# Fitting a nanobody to a GRAM domain-containing protein

A loop tryptophan, ringed by binder side chains, is the most distinctive residue of this site on a GRAM domain-containing protein from Bacteroidota. The binder is a nanobody, with binding loops CDR1, CDR2 and CDR3. All structures and binding changes here are computed rather than measured.

Target sequence: MMTVKLYENETVLKAANTSYYDSTAQVDGKLILTNQRIYFKTMTEEKKHIDFEILPNQIKEVMFFNTWKIIPNGLSVITKEGKELKFLVKNRDQWCLMINKMY

Starting nanobody: QVQLQESGGGLVQAGGSLRLSCTASGRDFSSYDMGWFRQAPGKDREFVAAIYTIDDDTDNAGSVKGRFTISRDNAKNTVYLQMNSLKPEDTAVYYCAAERISGLRGGPSIIYWGQGTQVTVSS

A model of the two together, with the target as the first chain:
């Protein structure tokens, strides 16, 4: 289990296990929200090259999607570059509220 | 790309139990979210239960909550639906399903379907 290196004065505000959707595969990991960024940490060492962060100034909007067309557990972070970063989370409304305070 | 085959359907008395199995062939079974749907005669196919890759989290339709349990065994490429306290209204063709969420912006999800297995619950 690898820990995320925090920046100076960075604190973790929320974390949950999640699935992140790559164009070719579903990747399991942790979604971590701090006072400074959003971080996705893959579950296994072998896939650590997939780890990434989203800085507040990169965020255009947060959107929802549903699994099976009906289950309200999908959260998308849309970046200013036009990427859609898709996650499955419980309580997506709370994630959305917290992320919206960052940008 | 994934092929799904259900088994375990049949005739059962009301109040009884039945376990459905769905075996997947193809690549990367462990990377799919799995689910069960059902379709009664003359009705639309409806969601029954789903199990996700992360934490084996599950969702159940309200009509089966507390009675049906979905589970998976990644080593056997198999998902199960344990159905207890069966009622005549549970009579339907039960379909195994696999969902892959598109990683492309705006891309549609893909749901792969099994052939279905008949469950008949007699009064």
């Amino acid at each position: 289990m690898m820990t995320v290196k925090l920046y100076e004065n960075e604190t973790v505000l929320k974390a949950a296990n999640t699935s992140y959707y790559d164009s070719t595969a579903q990747v399991d990991g942790k979604l971590i929200l701090t006072n400074q960024r959003i971080y996705f940490k893959t579950m296994t060492e072998e896939k650590k090259h997939i780890d990434f962060e989203i800085l507040p100034n990169q965020i255009k909007e947060v959107m929802f999607f549903n699994t099976w067309k009906i289950i309200p557990n999908g959260l998308s972070v849309i970046t200013k570059e036009g990427k859609e970063l898709k996650f499955l989370v419980k309580n997506r409304d709370q994630w959305c509220l917290m992320i919206n305070k960052m940008y | 790309q994934v092929q799904l085959q259900e088994s375990g359907g049949g005739l059962v008395q009301a109040g009884g139990s039945l376990r459905l199995s769905c075996t997947a062939s193809g690549r990367d079974f462990s990377s799919y979210d799995m689910g069960w749907f059902r379709q009664a005669p003359g009705k639309d196919r409806e969601f029954v239960a789903a199990i996700y890759t992360i934490d084996d989290d599950t969702d159940n339709a309200g009509s089966v909550k507390g009675r049906f349990t979905i589970s998976r065994d990644n080593a056997k490429n198999t998902v199960y639906l344990q159905m207890n306290s069966l009622k005549p209204e549970d009579t339907a063709v039960y379909y195994c399903a696999a969902e892959r969420i598109s990683g492309l912006r705006g891309g549609p999800s893909i749901i792969y379907w099994g052939q279905g297995t008949q469950v008949t619950v007699s009064s």

Numbering runs sequentially along each chain, not by an antibody scheme. The tryptophan is target W68, initially surrounded by binder F37, F47, A50, Y52, A97, E99 and I111. CDR2 also reaches target strand residues N17, S19 and D28, while the CDR3 backbone hydrogen-bonds to target E84 and K86. Each variant makes swaps in the best binder so far, the incumbent, and is compared with it.

1. Q: In CDR2, A50 rests against target W68, and T53 hydrogen-bonds to target S19 and D28. Should A50F+T53Y be considered a gain-of-binding variant? A: No, it is predicted to lose binding heavily. The model cannot place this variant reliably. Two aromatic rings may crowd spaces suited to small residues, but neither swap can be blamed individually.

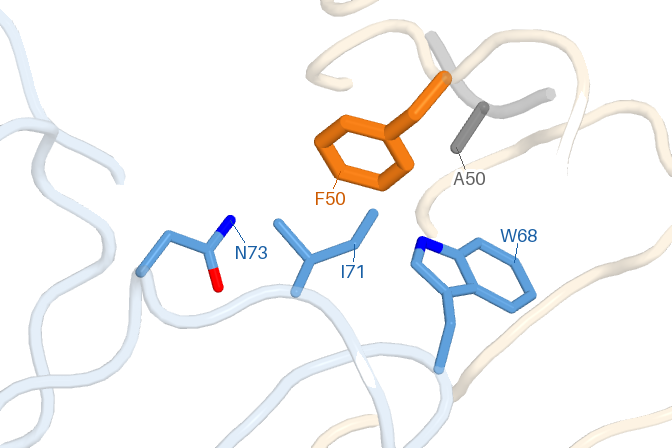
A50F beside target W68, I71 and N73, with the old side chain gray, the new one orange and target residues blue. The close-ups each come from a single predicted structure, whose polar contacts are dashed; only those that persist from model to model count as bonds in the text.

2. Q: D55 in CDR2 hydrogen-bonds to target N17, while R105 in CDR3 contacts target G82 and E84 and lies near K60. Is D55G+R105P likely to hurt the interaction? A: No, it should help, and this variant becomes the incumbent. G55 makes no lasting contact, P105 sits against E84, and binder D59 trades its contact with target I71 for a salt bridge to K90. Relieving repulsion between R105 and K60 may contribute, though the swaps are not separated.

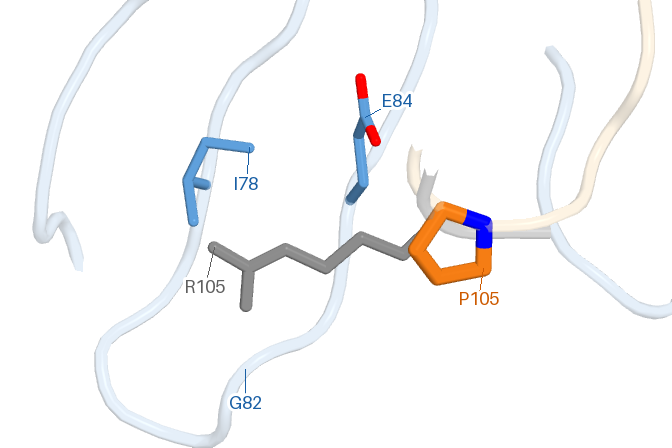
R105P with target I78, G82 and E84.

3. Q: Y52 in CDR2 hydrogen-bonds to target T67 and N73 and lies against W68 and L88, while the backbone of G106 in CDR3 bonds to target E84. Is binding preserved, improved or reduced following Y52L+G106N? A: Greatly reduced, the model predicts. No dependable binding arrangement emerges. Leucine lacks tyrosine's ring and hydroxyl, and asparagine may not fit where glycine does, so either could be responsible.

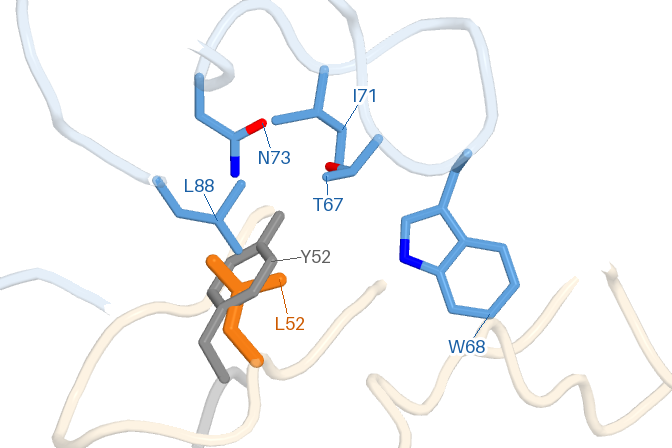
Y52L among target T67, W68, I71, N73 and L88.

4. Q: D57 in CDR2 forms a salt bridge with target K90. Does D57N weaken or strengthen the grip? A: It strengthens the predicted grip and is carried forward. N57 only grazes K90 here, so the contacts do not explain the gain. With binder D59 already paired to that lysine, a second negative charge may be unnecessary.

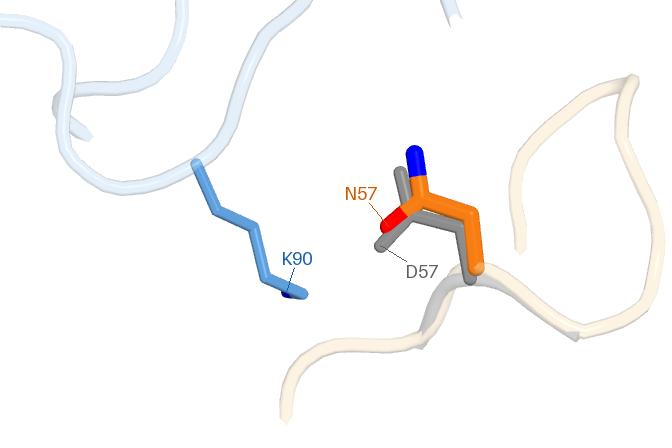
D57N beside target K90.

5. Q: G103 in CDR3 shares a backbone-to-backbone hydrogen bond with target S23. Would G103N strengthen the binder's hold? A: No, the modelled hold weakens sharply. N103 merely brushes target D22, S23 and K86, and binder T53 loses its bonds to target S19 and D28. Glycine probably permits a close approach or backbone shape that asparagine disturbs.

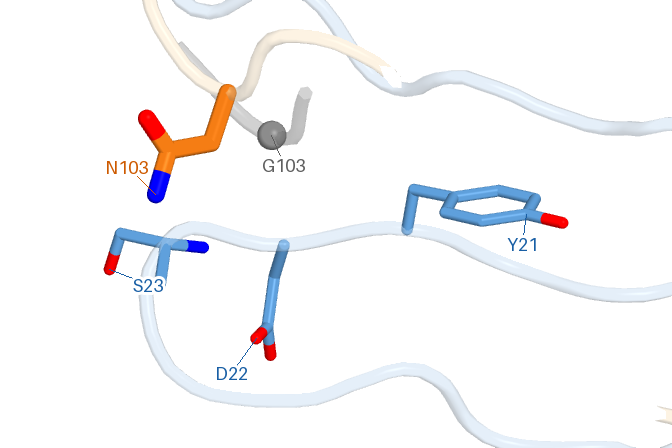
G103N near target Y21, D22 and S23.

6. Q: I111 in CDR3 leans on target W68 and K69. Does I111L count as a gain-of-binding variant? A: No, predicted binding falls steeply. L111 still meets W68 but no longer K69, a change too modest to explain the loss. Moving the side chain's branch point outward may fit poorly beside the tryptophan.

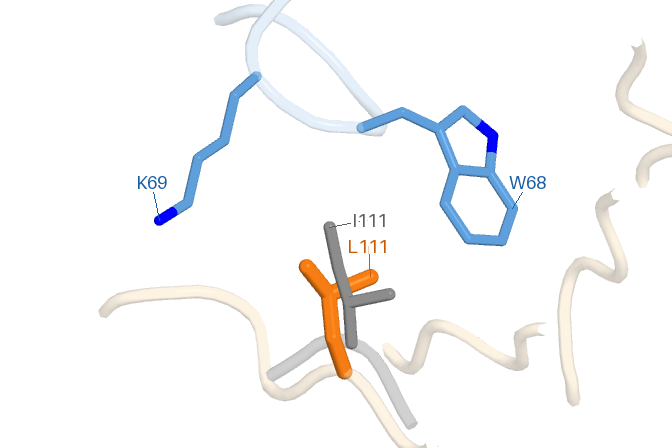
I111L with target W68 and K69.

7. Q: D33 in CDR1 makes only glancing contact with target Y21, W68 and L88. Is D33N likely to harm the interaction? A: No, it is expected to help, and it joins the incumbent. N33 settles against W68, although binder I101 loses contact with target F65. A neutral amide is probably easier than a charged carboxylate to bury among these largely nonpolar side chains.

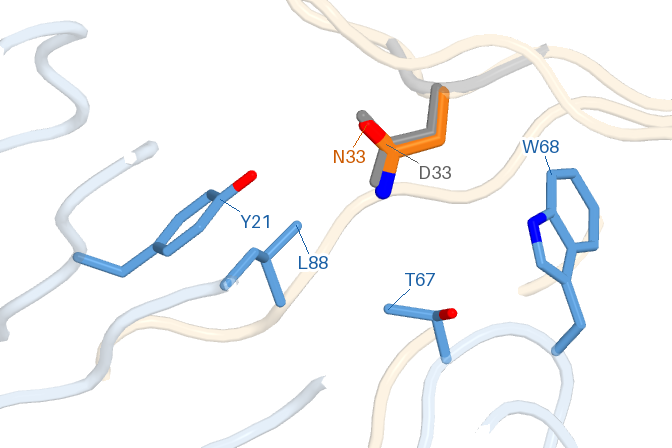
D33N among target Y21, T67, W68 and L88.

8. Q: T53 in CDR2 hydrogen-bonds to target S19 and D28. Does T53S leave binding preserved, improved or reduced? A: Reduced, by a large predicted margin. S53 bonds to target Y21 and Q26 instead, and binder I54 leaves target N17 and T18 for Q26 and V27. Serine keeps the hydroxyl, so threonine's methyl group may be what holds this loop in register.

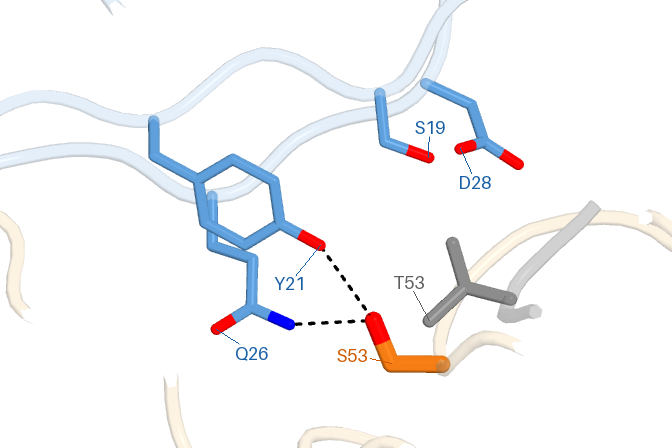
T53S with target S19, Y21, Q26 and D28.

9. Q: S102 in CDR3 bonds through its backbone to target K86. Does S102W loosen or tighten the grip? A: It loosens the computed grip. The backbone bond survives, and the large ring finds no steady contact of its own. The cause is unclear, but the position may suit a small, adaptable residue.

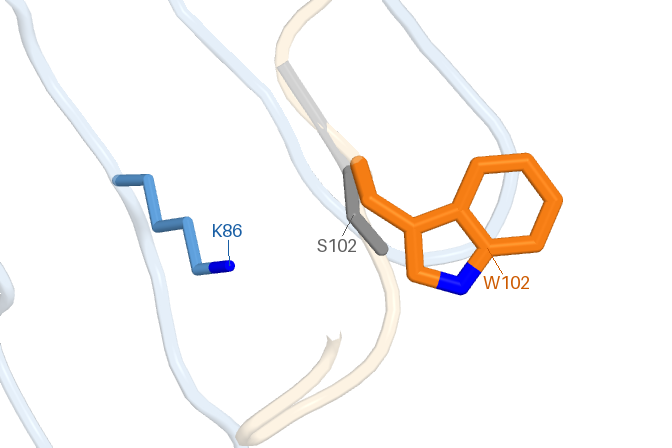
S102W beside target K86.

10. Q: Binder I111 still rests on target W68 and K69. Would I111T strengthen binding? A: No, predicted binding stays roughly where it is, and the incumbent keeps isoleucine. T111 only skims W68, so close packing here seems dispensable. Threonine and isoleucine both branch at the first side-chain carbon, unlike leucine, which suggests that shape matters more than hydrophobicity.

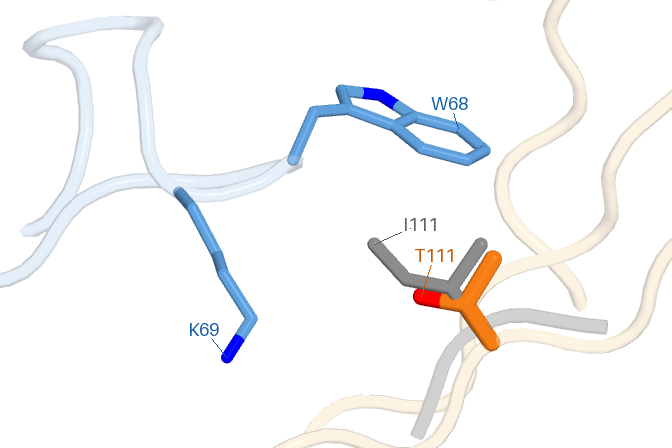
I111T with target W68 and K69.

11. Q: R100 in CDR3 has just a faint contact with target Q26. Should R100D be considered a gain-of-binding variant? A: No, it suffers a large predicted loss. D100 has no stable partner on the target, binder I54 leaves target N17 and T18, and binder N57 loses a hydrogen bond it has by now formed with target K90. Reversing the charge may unsettle the loops well beyond this position.

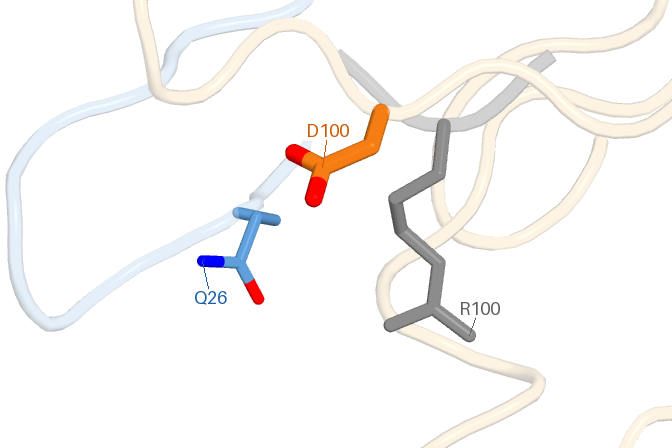
R100D near target Q26.

12. Q: S31 in CDR1 makes a backbone hydrogen bond to target Q26. Is S31N likely to hurt the interaction? A: No, the modelled interaction stays about the same, and the swap is not kept. N31 retains the bond and adds some packing against Q26. The useful contact probably comes from the backbone, which either residue supplies.

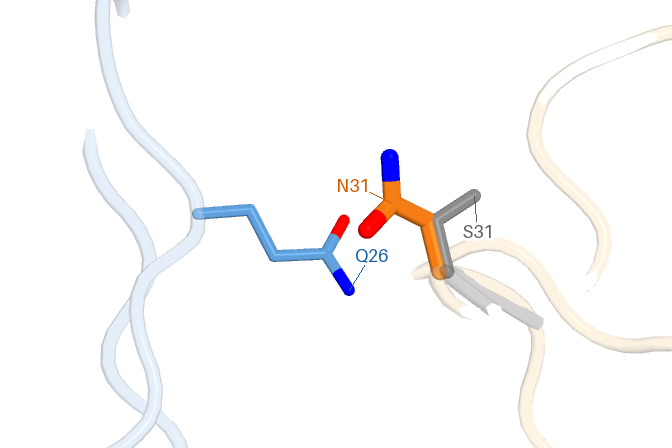
S31N beside target Q26.

13. Q: I54 in CDR2 lies across target N17, T18 and D28, and the backbone of S102 in CDR3 bonds to target K86. Is binding preserved, improved or reduced following I54L+S102P? A: Reduced, according to the model. Both new residues keep those contacts, but binder S31 and G103 lose their bonds to target Q26 and S23, respectively. Proline may constrain the neighboring glycine, though this pair alone cannot establish that.

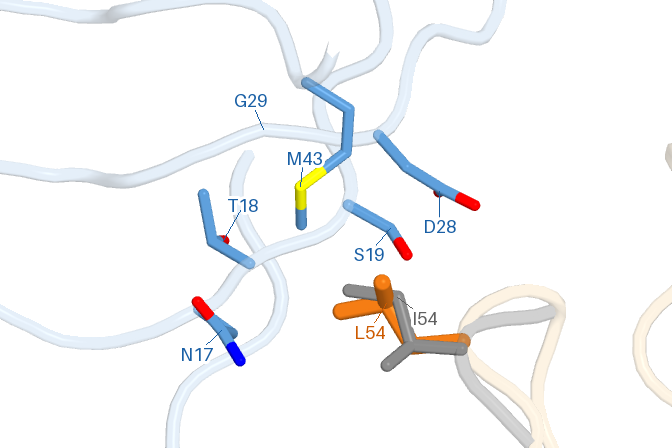
I54L with target N17, T18, S19, D28, G29 and M43.

14. Q: Binder Y52 bonds to target T67 and N73, with its ring against T67, W68 and L88. Does Y52R weaken or strengthen the grip? A: It weakens the predicted grip severely. R52 touches L88 and bonds to its backbone but abandons the other partners, and binder T53 and I54 lose contacts too. A flexible, charged chain apparently cannot replace a flat ring tipped with a hydroxyl.

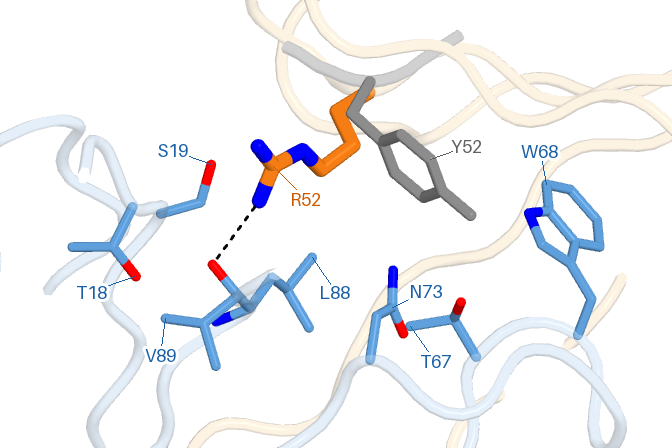
Y52R among target T18, S19, T67, W68, N73, L88 and V89.

15. Q: G107 in CDR3 scarcely reaches target K86. Would G107A strengthen the binder's hold? A: No, computed binding is essentially level, so glycine stays. A107 gains a backbone hydrogen bond to K86. That lysine already bonds to the CDR3 backbone, so another partner may add little.

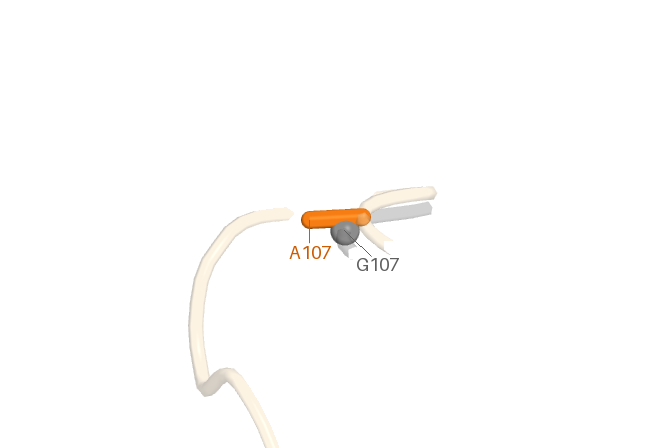
G107A, with no target residue close enough to be drawn.

16. Q: Binder I54 covers target N17, T18 and D28. Should I54L alone be considered a gain-of-binding variant? A: No, the predicted effect is neutral, and the incumbent stands. L54 covers the same residues, suggesting that this surface accepts either shape. That points to S102P, alone or in combination, as the likely source of the loss in variant 13.

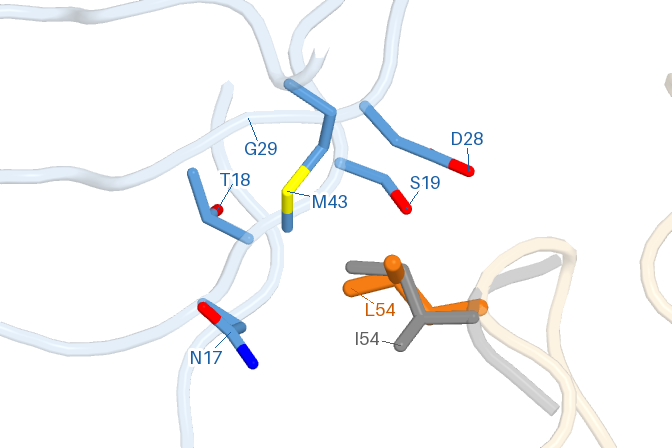
I54L beside target N17, T18, S19, D28, G29 and M43.

The best design is variant 7, which carries D33N+D55G+D57N+R105P. It is predicted to bind far better than the starting nanobody, and its interface is modelled with confidence.

Final nanobody: QVQLQESGGGLVQAGGSLRLSCTASGRDFSSYNMGWFRQAPGKDREFVAAIYTIGDNTDNAGSVKGRFTISRDNAKNTVYLQMNSLKPEDTAVYYCAAERISGLPGGPSIIYWGQGTQVTVSS

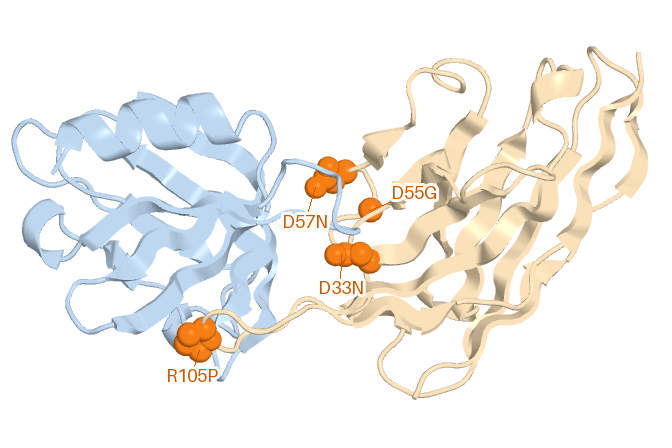
The whole final complex, with the target pale blue, the binder pale orange and side chains that differ from the start as orange spheres.

The predictions favor a binder that encloses target W68 with N33, F37, A50, Y52, A97, E99 and I111, while framework F47 covers target I70 and I71. In the binder, position 52 suits tyrosine, which both packs and hydrogen-bonds, and position 53 suits threonine, bonded to target S19 and D28. Position 54 accepts isoleucine or leucine, whereas 111 prefers the early branching of isoleucine or threonine.

Neutral amides are favored over acids at binder positions 33 and 57, with D59 supplying the salt bridge to target K90. Binder G55 and P105 are supported only as a pair. CDR3 meets target S23, E84 and K86 largely through its backbone, and fares best with serine at 102 and glycine at 103.

The predictions argue against bulk or rigidity at binder position 102, an acid at 100, and aromatic rings placed together at 50 and 53. Even swaps as mild as T53S and I111L carry a large predicted cost.